A nanobody against the ribosomal silencing factor RsfS

The binder covers a surface of RsfS from Balneolaceae where a helical stretch, rich in tyrosine and aliphatic side chains, lies beside several strands and loops. The binder is a nanobody (VHH), and residues are numbered sequentially along each chain, not by an antibody scheme. All structures and effects on binding described here come from computation, not measurement.

Target sequence: MSKNSSRANQQFNSVDENKTADSDKLIKVITDALIDKKAEDVTVLDVNELTTLADKLVICHAQTDVQIKAIADNVNKETKEQLGEKAWKEEGRETRRWVILDYVNVVVHIFKEELREYYALERMWNDAPSQKFEDQPNQQ

Starting nanobody sequence: EVKLVESGGGLVQPGGSLRLSCAASGSISILYAMGWYRQTPGKQRDLVADINSGGGTYYGDSVKGRFTISRDNTKNTVYLQMNSLKPEDTAVYYCYGLDLVGPSYWGQGTQVTVSS

Backbone model:
Amino acid sequence: MSKNSSRANQQFNSVDENKTADSDKLIKVITDALIDKKAEDVTVLDVNELTTLADKLVICHAQTDVQIKAIADNVNKETKEQLGEKAWKEEGRETRRWVILDYVNVVVHIFKEELREYYALERMWNDAPSQKFEDQPNQQ
Amino acid sequence: EVKLVESGGGLVQPGGSLRLSCAASGSISILYAMGWYRQTPGKQRDLVADINSGGGTYYGDSVKGRFTISRDNTKNTVYLQMNSLKPEDTAVYYCYGLDLVGPSYWGQGTQVTVSS
Repeated sequence: MSKNSSRANQQFNSVDENKTADSDKLIKVITDALIDKKAEDVTVLDVNELTTLADKLVICHAQTDVQIKAIADNVNKETKEQLGEKAWKEEGRETRRWVILDYVNVVVHIFKEELREYYALERMWNDAPSQKFEDQPNQQ
Repeated sequence: EVKLVESGGGLVQPGGSLRLSCAASGSISILYAMGWYRQTPGKQRDLVADINSGGGTYYGDSVKGRFTISRDNTKNTVYLQMNSLKPEDTAVYYCYGLDLVGPSYWGQGTQVTVSS
């Protein structure tokens, strides 16, 4: 009798449904944090059907090393505070020419603009569905 | 799953030249750039140069005009021609491979020493 109750509780917390909603929440928090610090050309690529390494790539750029740090710090802060999510691995934080925040299913790439053009991840994954996120100017 | 083997380091006088090689094997189709970082003791790794899958090249400011990166796709090998070497080029040079989550693959390093 009680064994079936444990299974029902686990079904209520279905991983597939929670994972989809959590991924959407993670993307929203990340993109909002990027835009808040004026990251440019924020683009999300859905690579779920193309590779097993990640589900989503979030790609943006900035003009200065200082701005890249501010963006990366804000993403870390907001994902931790809003979702309790911490990047599993970070790369390039000290050089700040290209910072990578790896949340496992979502990987964030924050480039200096010249390196974004050079590495051309978007061209490499041109078959991936993409979505652009814009800073929304205030209305008058 | 990707293995990188560097060679070609050594001792050279200022103004001299060296050529580094990095041979890649394994699942190399996942890499979209290969190249070198270098590290002086007590400092962080610094990007020297890399070459992307389309043949484009990128150089750190301190080596532009002196170093040339190239690739031989038939051997899955990347070369760094280092000319006009200076004492400040003295470092351990690490070959690396870049995948979609970053510079994930590293060689063991080869010492380059520029000294009289």

At the start, the nanobody's CDR2 lies against the target's Tyr118, CDR1 meets Tyr119, Leu121 and Met124, and CDR3 reaches across the strands and nearby loops. Each variant makes one change to the nanobody and is compared with the template, the best design up to that point.

Changing leucine 98 to phenylalanine in CDR3 is predicted to strengthen binding. Leucine packs against the target's Trp98 and Tyr119, and the larger ring adds Leu121, probably filling this hydrophobic site better. The pose also shifts: the binder's Tyr96 gains a hydrogen bond to the target's Tyr119 and its Leu100 gains contacts with Met124 and Trp125, while CDR1 loses its packing on Tyr119 and Leu121. This variant becomes the template.

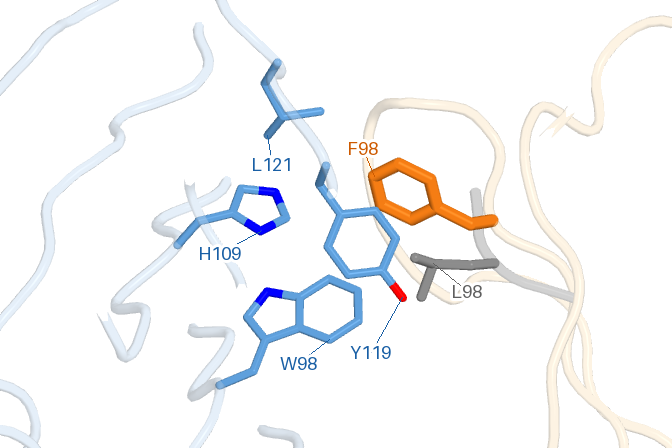
Leucine 98 to phenylalanine, with the old side chain in gray, the new one in orange, and the target's Trp98, His109, Tyr119 and Leu121 in blue. Only one of the repeated predictions is pictured each time, with dashes for its possible hydrogen bonds; the description keeps to bonds found in a majority of the models.

Tyrosine 58 to asparagine, in CDR2, is strongly disfavored by the calculation. The tyrosine hydrogen-bonds to the target's Glu114 and rests against Glu114, Leu115 and Tyr118. With asparagine, the nanobody cannot be placed reliably, perhaps because the side chain is too short to reach this helical surface.

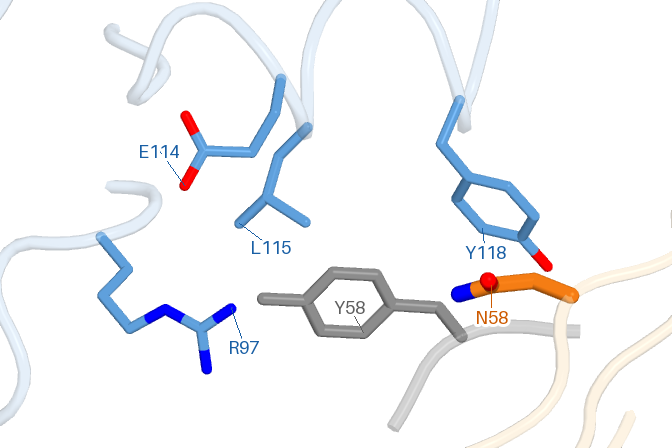
Tyrosine 58 to asparagine, near the target's Arg97, Glu114, Leu115 and Tyr118.

Tyrosine 58 to aspartate is predicted to weaken binding greatly, again leaving no dependable pose. Aspartate is as short as asparagine, and its negative charge may also be unwelcome near the target's Glu114. Tyrosine stays.

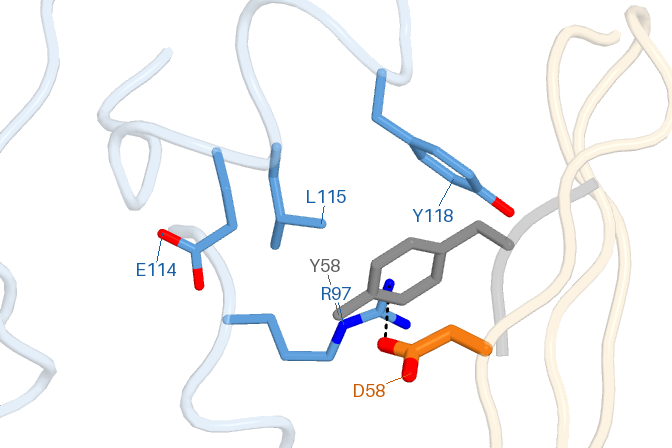
Tyrosine 58 to aspartate, with target residues Arg97, Glu114, Leu115 and Tyr118.

Leucine 100 to methionine, in CDR3, is favored by the calculation. Methionine keeps leucine's packing on the target's Met124 and Trp125 and its backbone hydrogen bond to Trp125, and it also reaches Leu121. A longer, more flexible chain plausibly fits this nonpolar patch more closely. Further along the loop, the binder's Pro103 now touches the target's Lys89, and its Ser104 gains a hydrogen bond to Glu91. Met100 is carried forward.

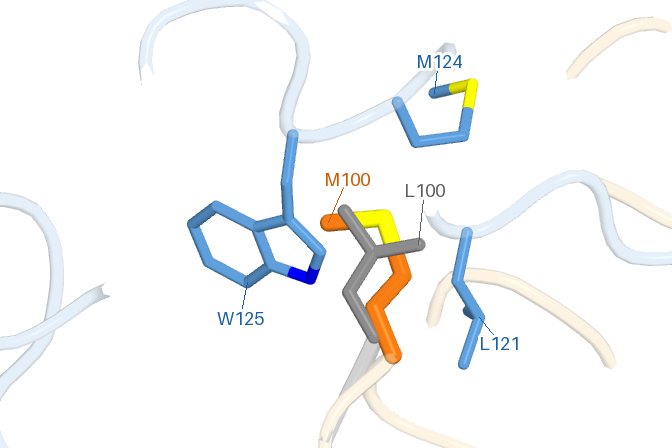
Leucine 100 to methionine, beside the target's Leu121, Met124 and Trp125.

With serine 104 changed to alanine in CDR3, predicted binding weakens. Serine hydrogen-bonds to the target's Glu91 through both its hydroxyl and its backbone, whereas alanine only grazes Lys3, Glu91 and Ile100. A hydroxyl suits a carboxylate partner, and its loss probably loosens this end of the loop. The template keeps serine.

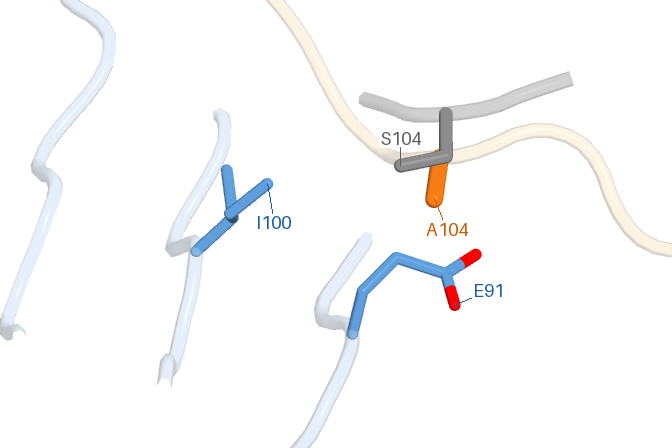
Serine 104 to alanine, with the target's Glu91 and Ile100.

The calculation favors asparagine 52 to threonine in CDR2. Either residue packs against the target's Tyr118, and threonine actually gives up a backbone hydrogen bond to it. The gains appear in CDR1, where Tyr32 now hydrogen-bonds to the backbone of the target's Tyr119 and Ala33 regains its contact with that residue. The compact, branched threonine may let the neighboring loop settle closer. The template now carries Phe98, Met100 and Thr52.

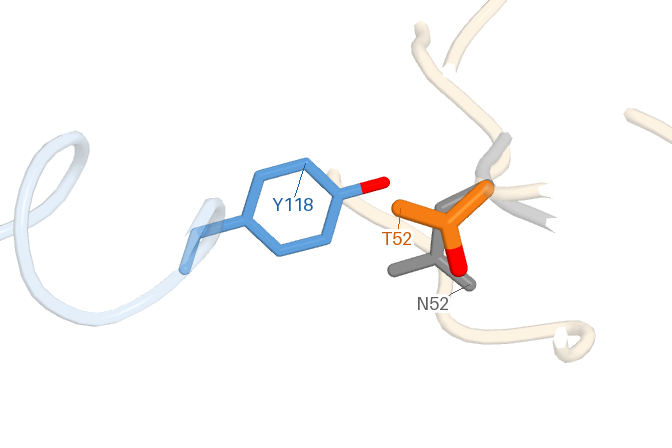
Asparagine 52 to threonine, next to the target's Tyr118.

Glycine 54 to asparagine, also in CDR2, leaves predicted binding about the same. Glycine has no lasting contact with the target, and asparagine merely brushes Met124, which suggests a position at the rim of the interface. The change is not kept.

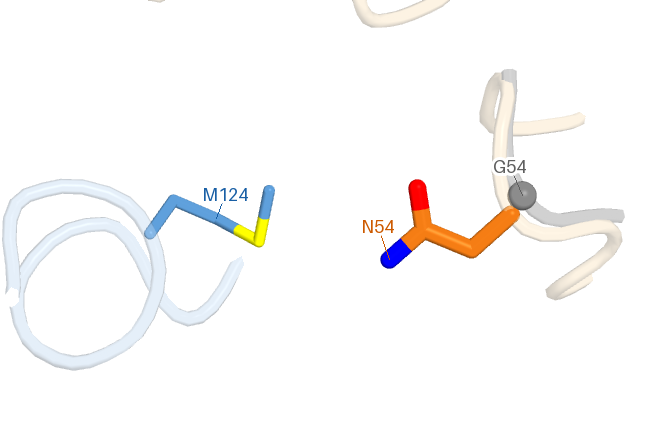
Glycine 54 to asparagine, with the target's Met124.

Serine 29 to phenylalanine, in CDR1, is predicted to weaken binding sharply. Neither side chain makes a persistent contact with the target. Elsewhere, the binder's Tyr58 loses its packing on Glu114 and its Phe98 loses Leu121, while Tyr58 gains a backbone hydrogen bond to Tyr118 and Val101 meets Leu57. These contacts do not readily explain so large a drop, though the bulky ring may disturb the loop. Serine remains.

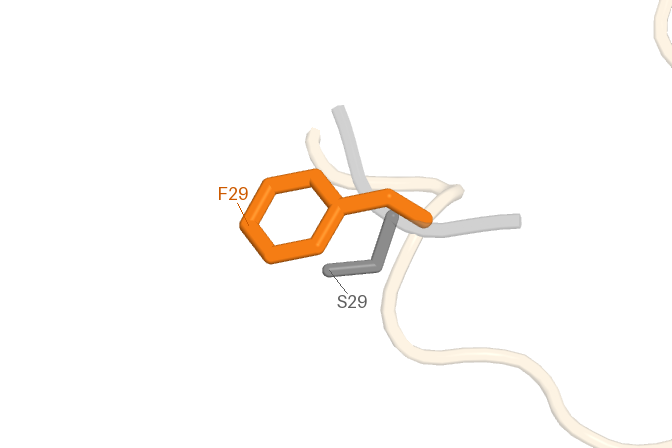
Serine 29 to phenylalanine, with no target residue close enough to be drawn.

Alanine 33 to valine, in CDR1, is neither favored nor disfavored by the calculation. Valine sits against the target's Tyr119 as alanine does, but the binder's Phe98 loses its contact with that tyrosine. A little extra nonpolar bulk seems to fit without net benefit, and alanine stays.

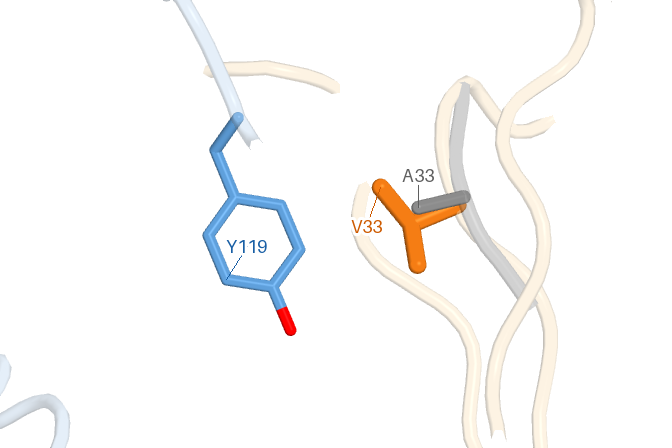
Alanine 33 to valine, against the target's Tyr119.

Changing isoleucine 51 to threonine in CDR2 makes little difference to predicted binding. Both residues are only in marginal contact with the target's Tyr118, so the added polarity probably matters little to the interface. The binder's Ala33 loses its packing on Tyr119, and the template is unchanged.

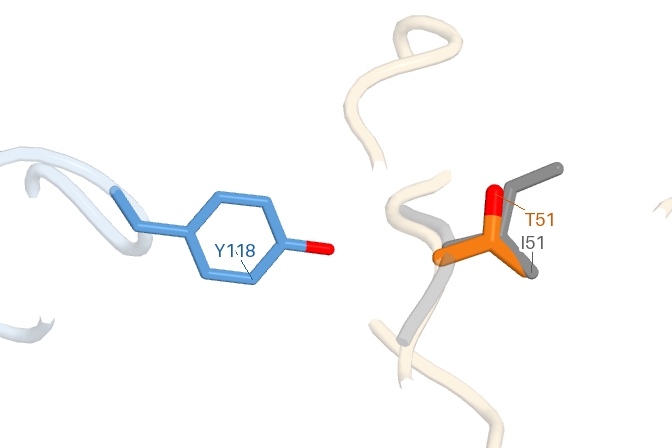
Isoleucine 51 to threonine, near the target's Tyr118.

Serine 104 to alanine, now made on the template containing Thr52, is strongly disfavored by the calculation. The backbone hydrogen bond to the target's Glu91 survives this time, but the side-chain bond is gone and the pose shifts. Together with the earlier alanine variant, this points to the hydroxyl as the important feature. Serine is retained.

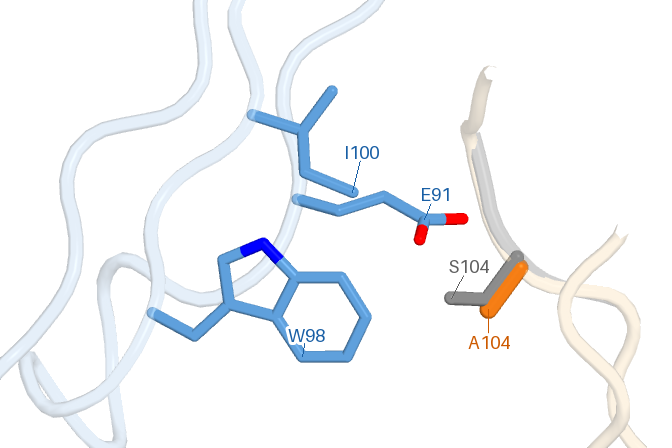
Serine 104 to alanine, with the target's Glu91, Trp98 and Ile100.

For tyrosine 58 to glutamine, predicted binding is essentially unchanged. Glutamine gives up the ring's packing on the target's Glu114 and Leu115, but stays against Tyr118 and adds a hydrogen bond to Tyr119. The binder's Asp50 meanwhile loses its packing on Tyr119. Glutamine is a methylene longer than asparagine or aspartate, so reach may matter more here than aromaticity. The template keeps tyrosine.

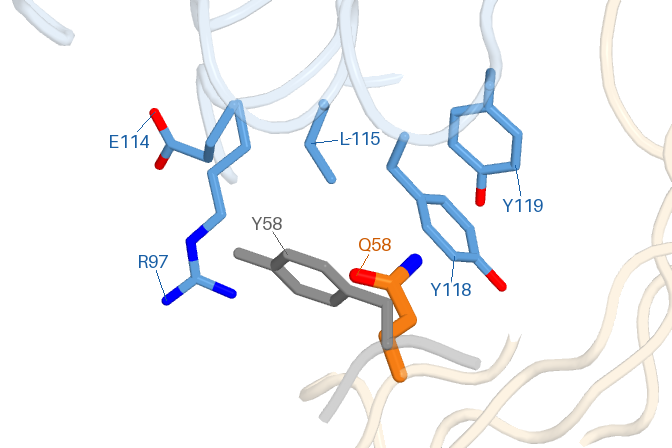
Tyrosine 58 to glutamine, among the target's Arg97, Glu114, Leu115, Tyr118 and Tyr119.

Tyrosine 32 to serine, in CDR1, brings a large predicted weakening of binding. Tyrosine packs against the target's Tyr119 and Met124 and hydrogen-bonds to the Tyr119 backbone, while serine retains only the Met124 contact. Serine has a hydroxyl too, but apparently lacks the length and surface to stand in. The binder's Tyr58, Phe98 and Pro103 also lose contacts, although Val101 gains the target's Leu57. The variant is set aside.

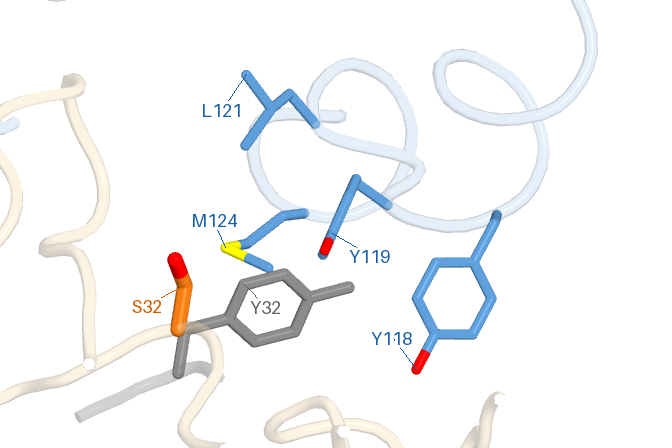
Tyrosine 32 to serine, with the target's Tyr118, Tyr119, Leu121 and Met124.

The calculation strongly disfavors aspartate 50 to glutamine in CDR2. Aspartate lies against the target's Tyr118 and Tyr119 and hydrogen-bonds to each, with its backbone also bonding to Tyr118. The glutamine variant yields no trustworthy pose. A short carboxylate is a good acceptor for tyrosine hydroxyls, and a longer, neutral amide probably cannot reproduce that arrangement. Aspartate stays.

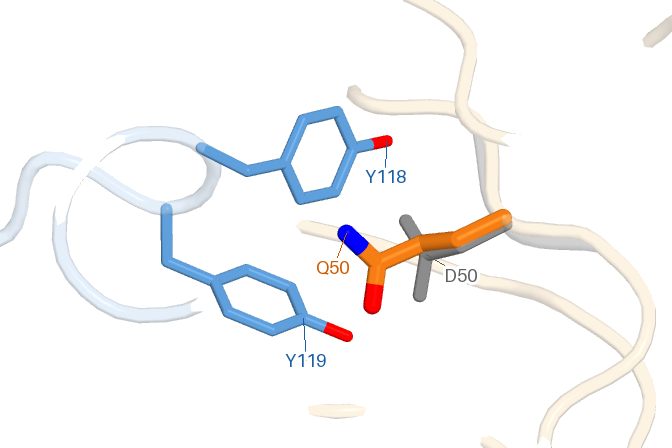
Aspartate 50 to glutamine, laid onto the template's pose, with the target's Tyr118 and Tyr119.

Tyrosine 96 to serine, in CDR3, is predicted to make binding much weaker. The hydrogen bond to the target's Tyr119 disappears, presumably because serine cannot span the distance. The pose shifts, and the binder's Tyr32 loses its hydrogen bond, Ala33 its packing on Tyr119 and Tyr58 its packing on Glu114. New contacts, including a salt bridge from the binder's Arg45 to the target's Glu91, do not compensate, and tyrosine is kept.

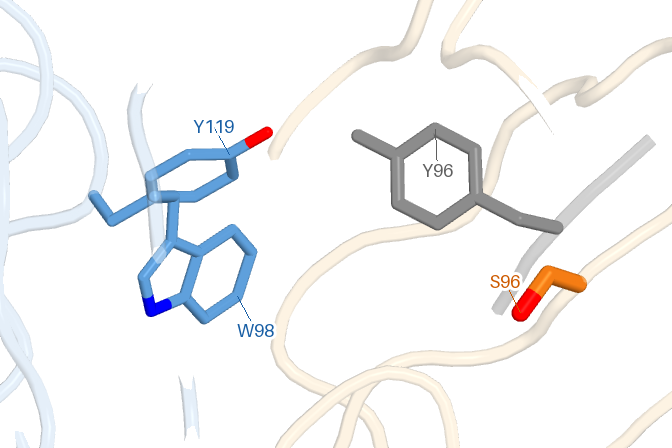
Tyrosine 96 to serine, near the target's Trp98 and Tyr119.

Alanine 33 to lysine is heavily disfavored by the calculation. Alanine fits against the target's Tyr119, whereas with lysine the position of the nanobody becomes uncertain. Since valine is tolerated, the likely problem is lysine's length, its charge, or both. The change is dropped.

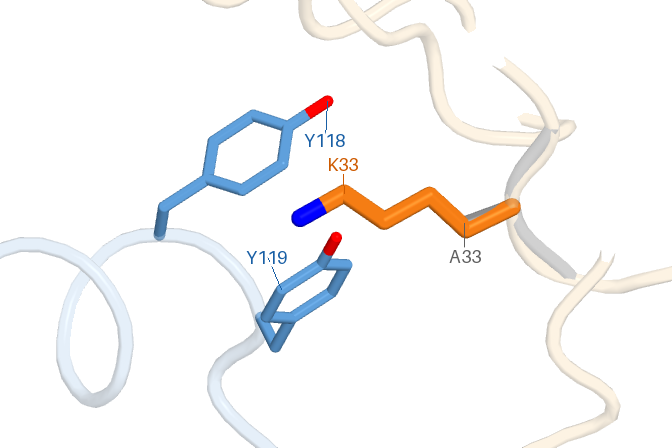
Alanine 33 to lysine, laid onto the template's pose, with the target's Tyr118 and Tyr119.

The best design overall combines leucine 98 to phenylalanine, leucine 100 to methionine and asparagine 52 to threonine. It is predicted to bind much more strongly than the starting nanobody, with moderate confidence in the modelled interface.

Final nanobody sequence: EVKLVESGGGLVQPGGSLRLSCAASGSISILYAMGWYRQTPGKQRDLVADITSGGGTYYGDSVKGRFTISRDNTKNTVYLQMNSLKPEDTAVYYCYGFDMVGPSYWGQGTQVTVSS

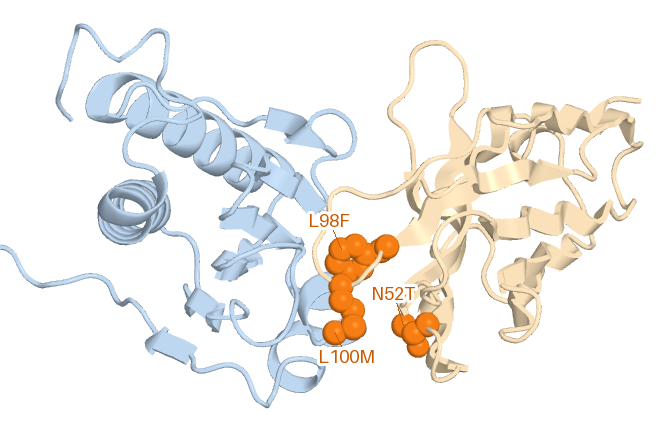
The final complex, with the target in pale blue, the nanobody in pale orange and the side chains that differ from the start as orange spheres.

The predictions favor a binder that surrounds the target's Tyr118 and Tyr119. On the nanobody, this means aspartate at 50 and tyrosines at 32 and 96 for hydrogen bonding, threonine at 52, a small nonpolar residue at 33, and a side chain with enough reach at 58, either tyrosine or glutamine. The target's hydrophobic patch of Trp98, Leu121, Met124 and Trp125 is better served by phenylalanine at binder position 98 and methionine at 100 than by leucines, and its Glu91 calls for the serine hydroxyl at 104.

The changes tried at binder positions 51 and 54 offer no predicted gain. The calculations argue against short side chains at 32, 58 and 96, lysine at 33, glutamine at 50, alanine at 104, and phenylalanine at 29, even though that last position makes no lasting contact with the target.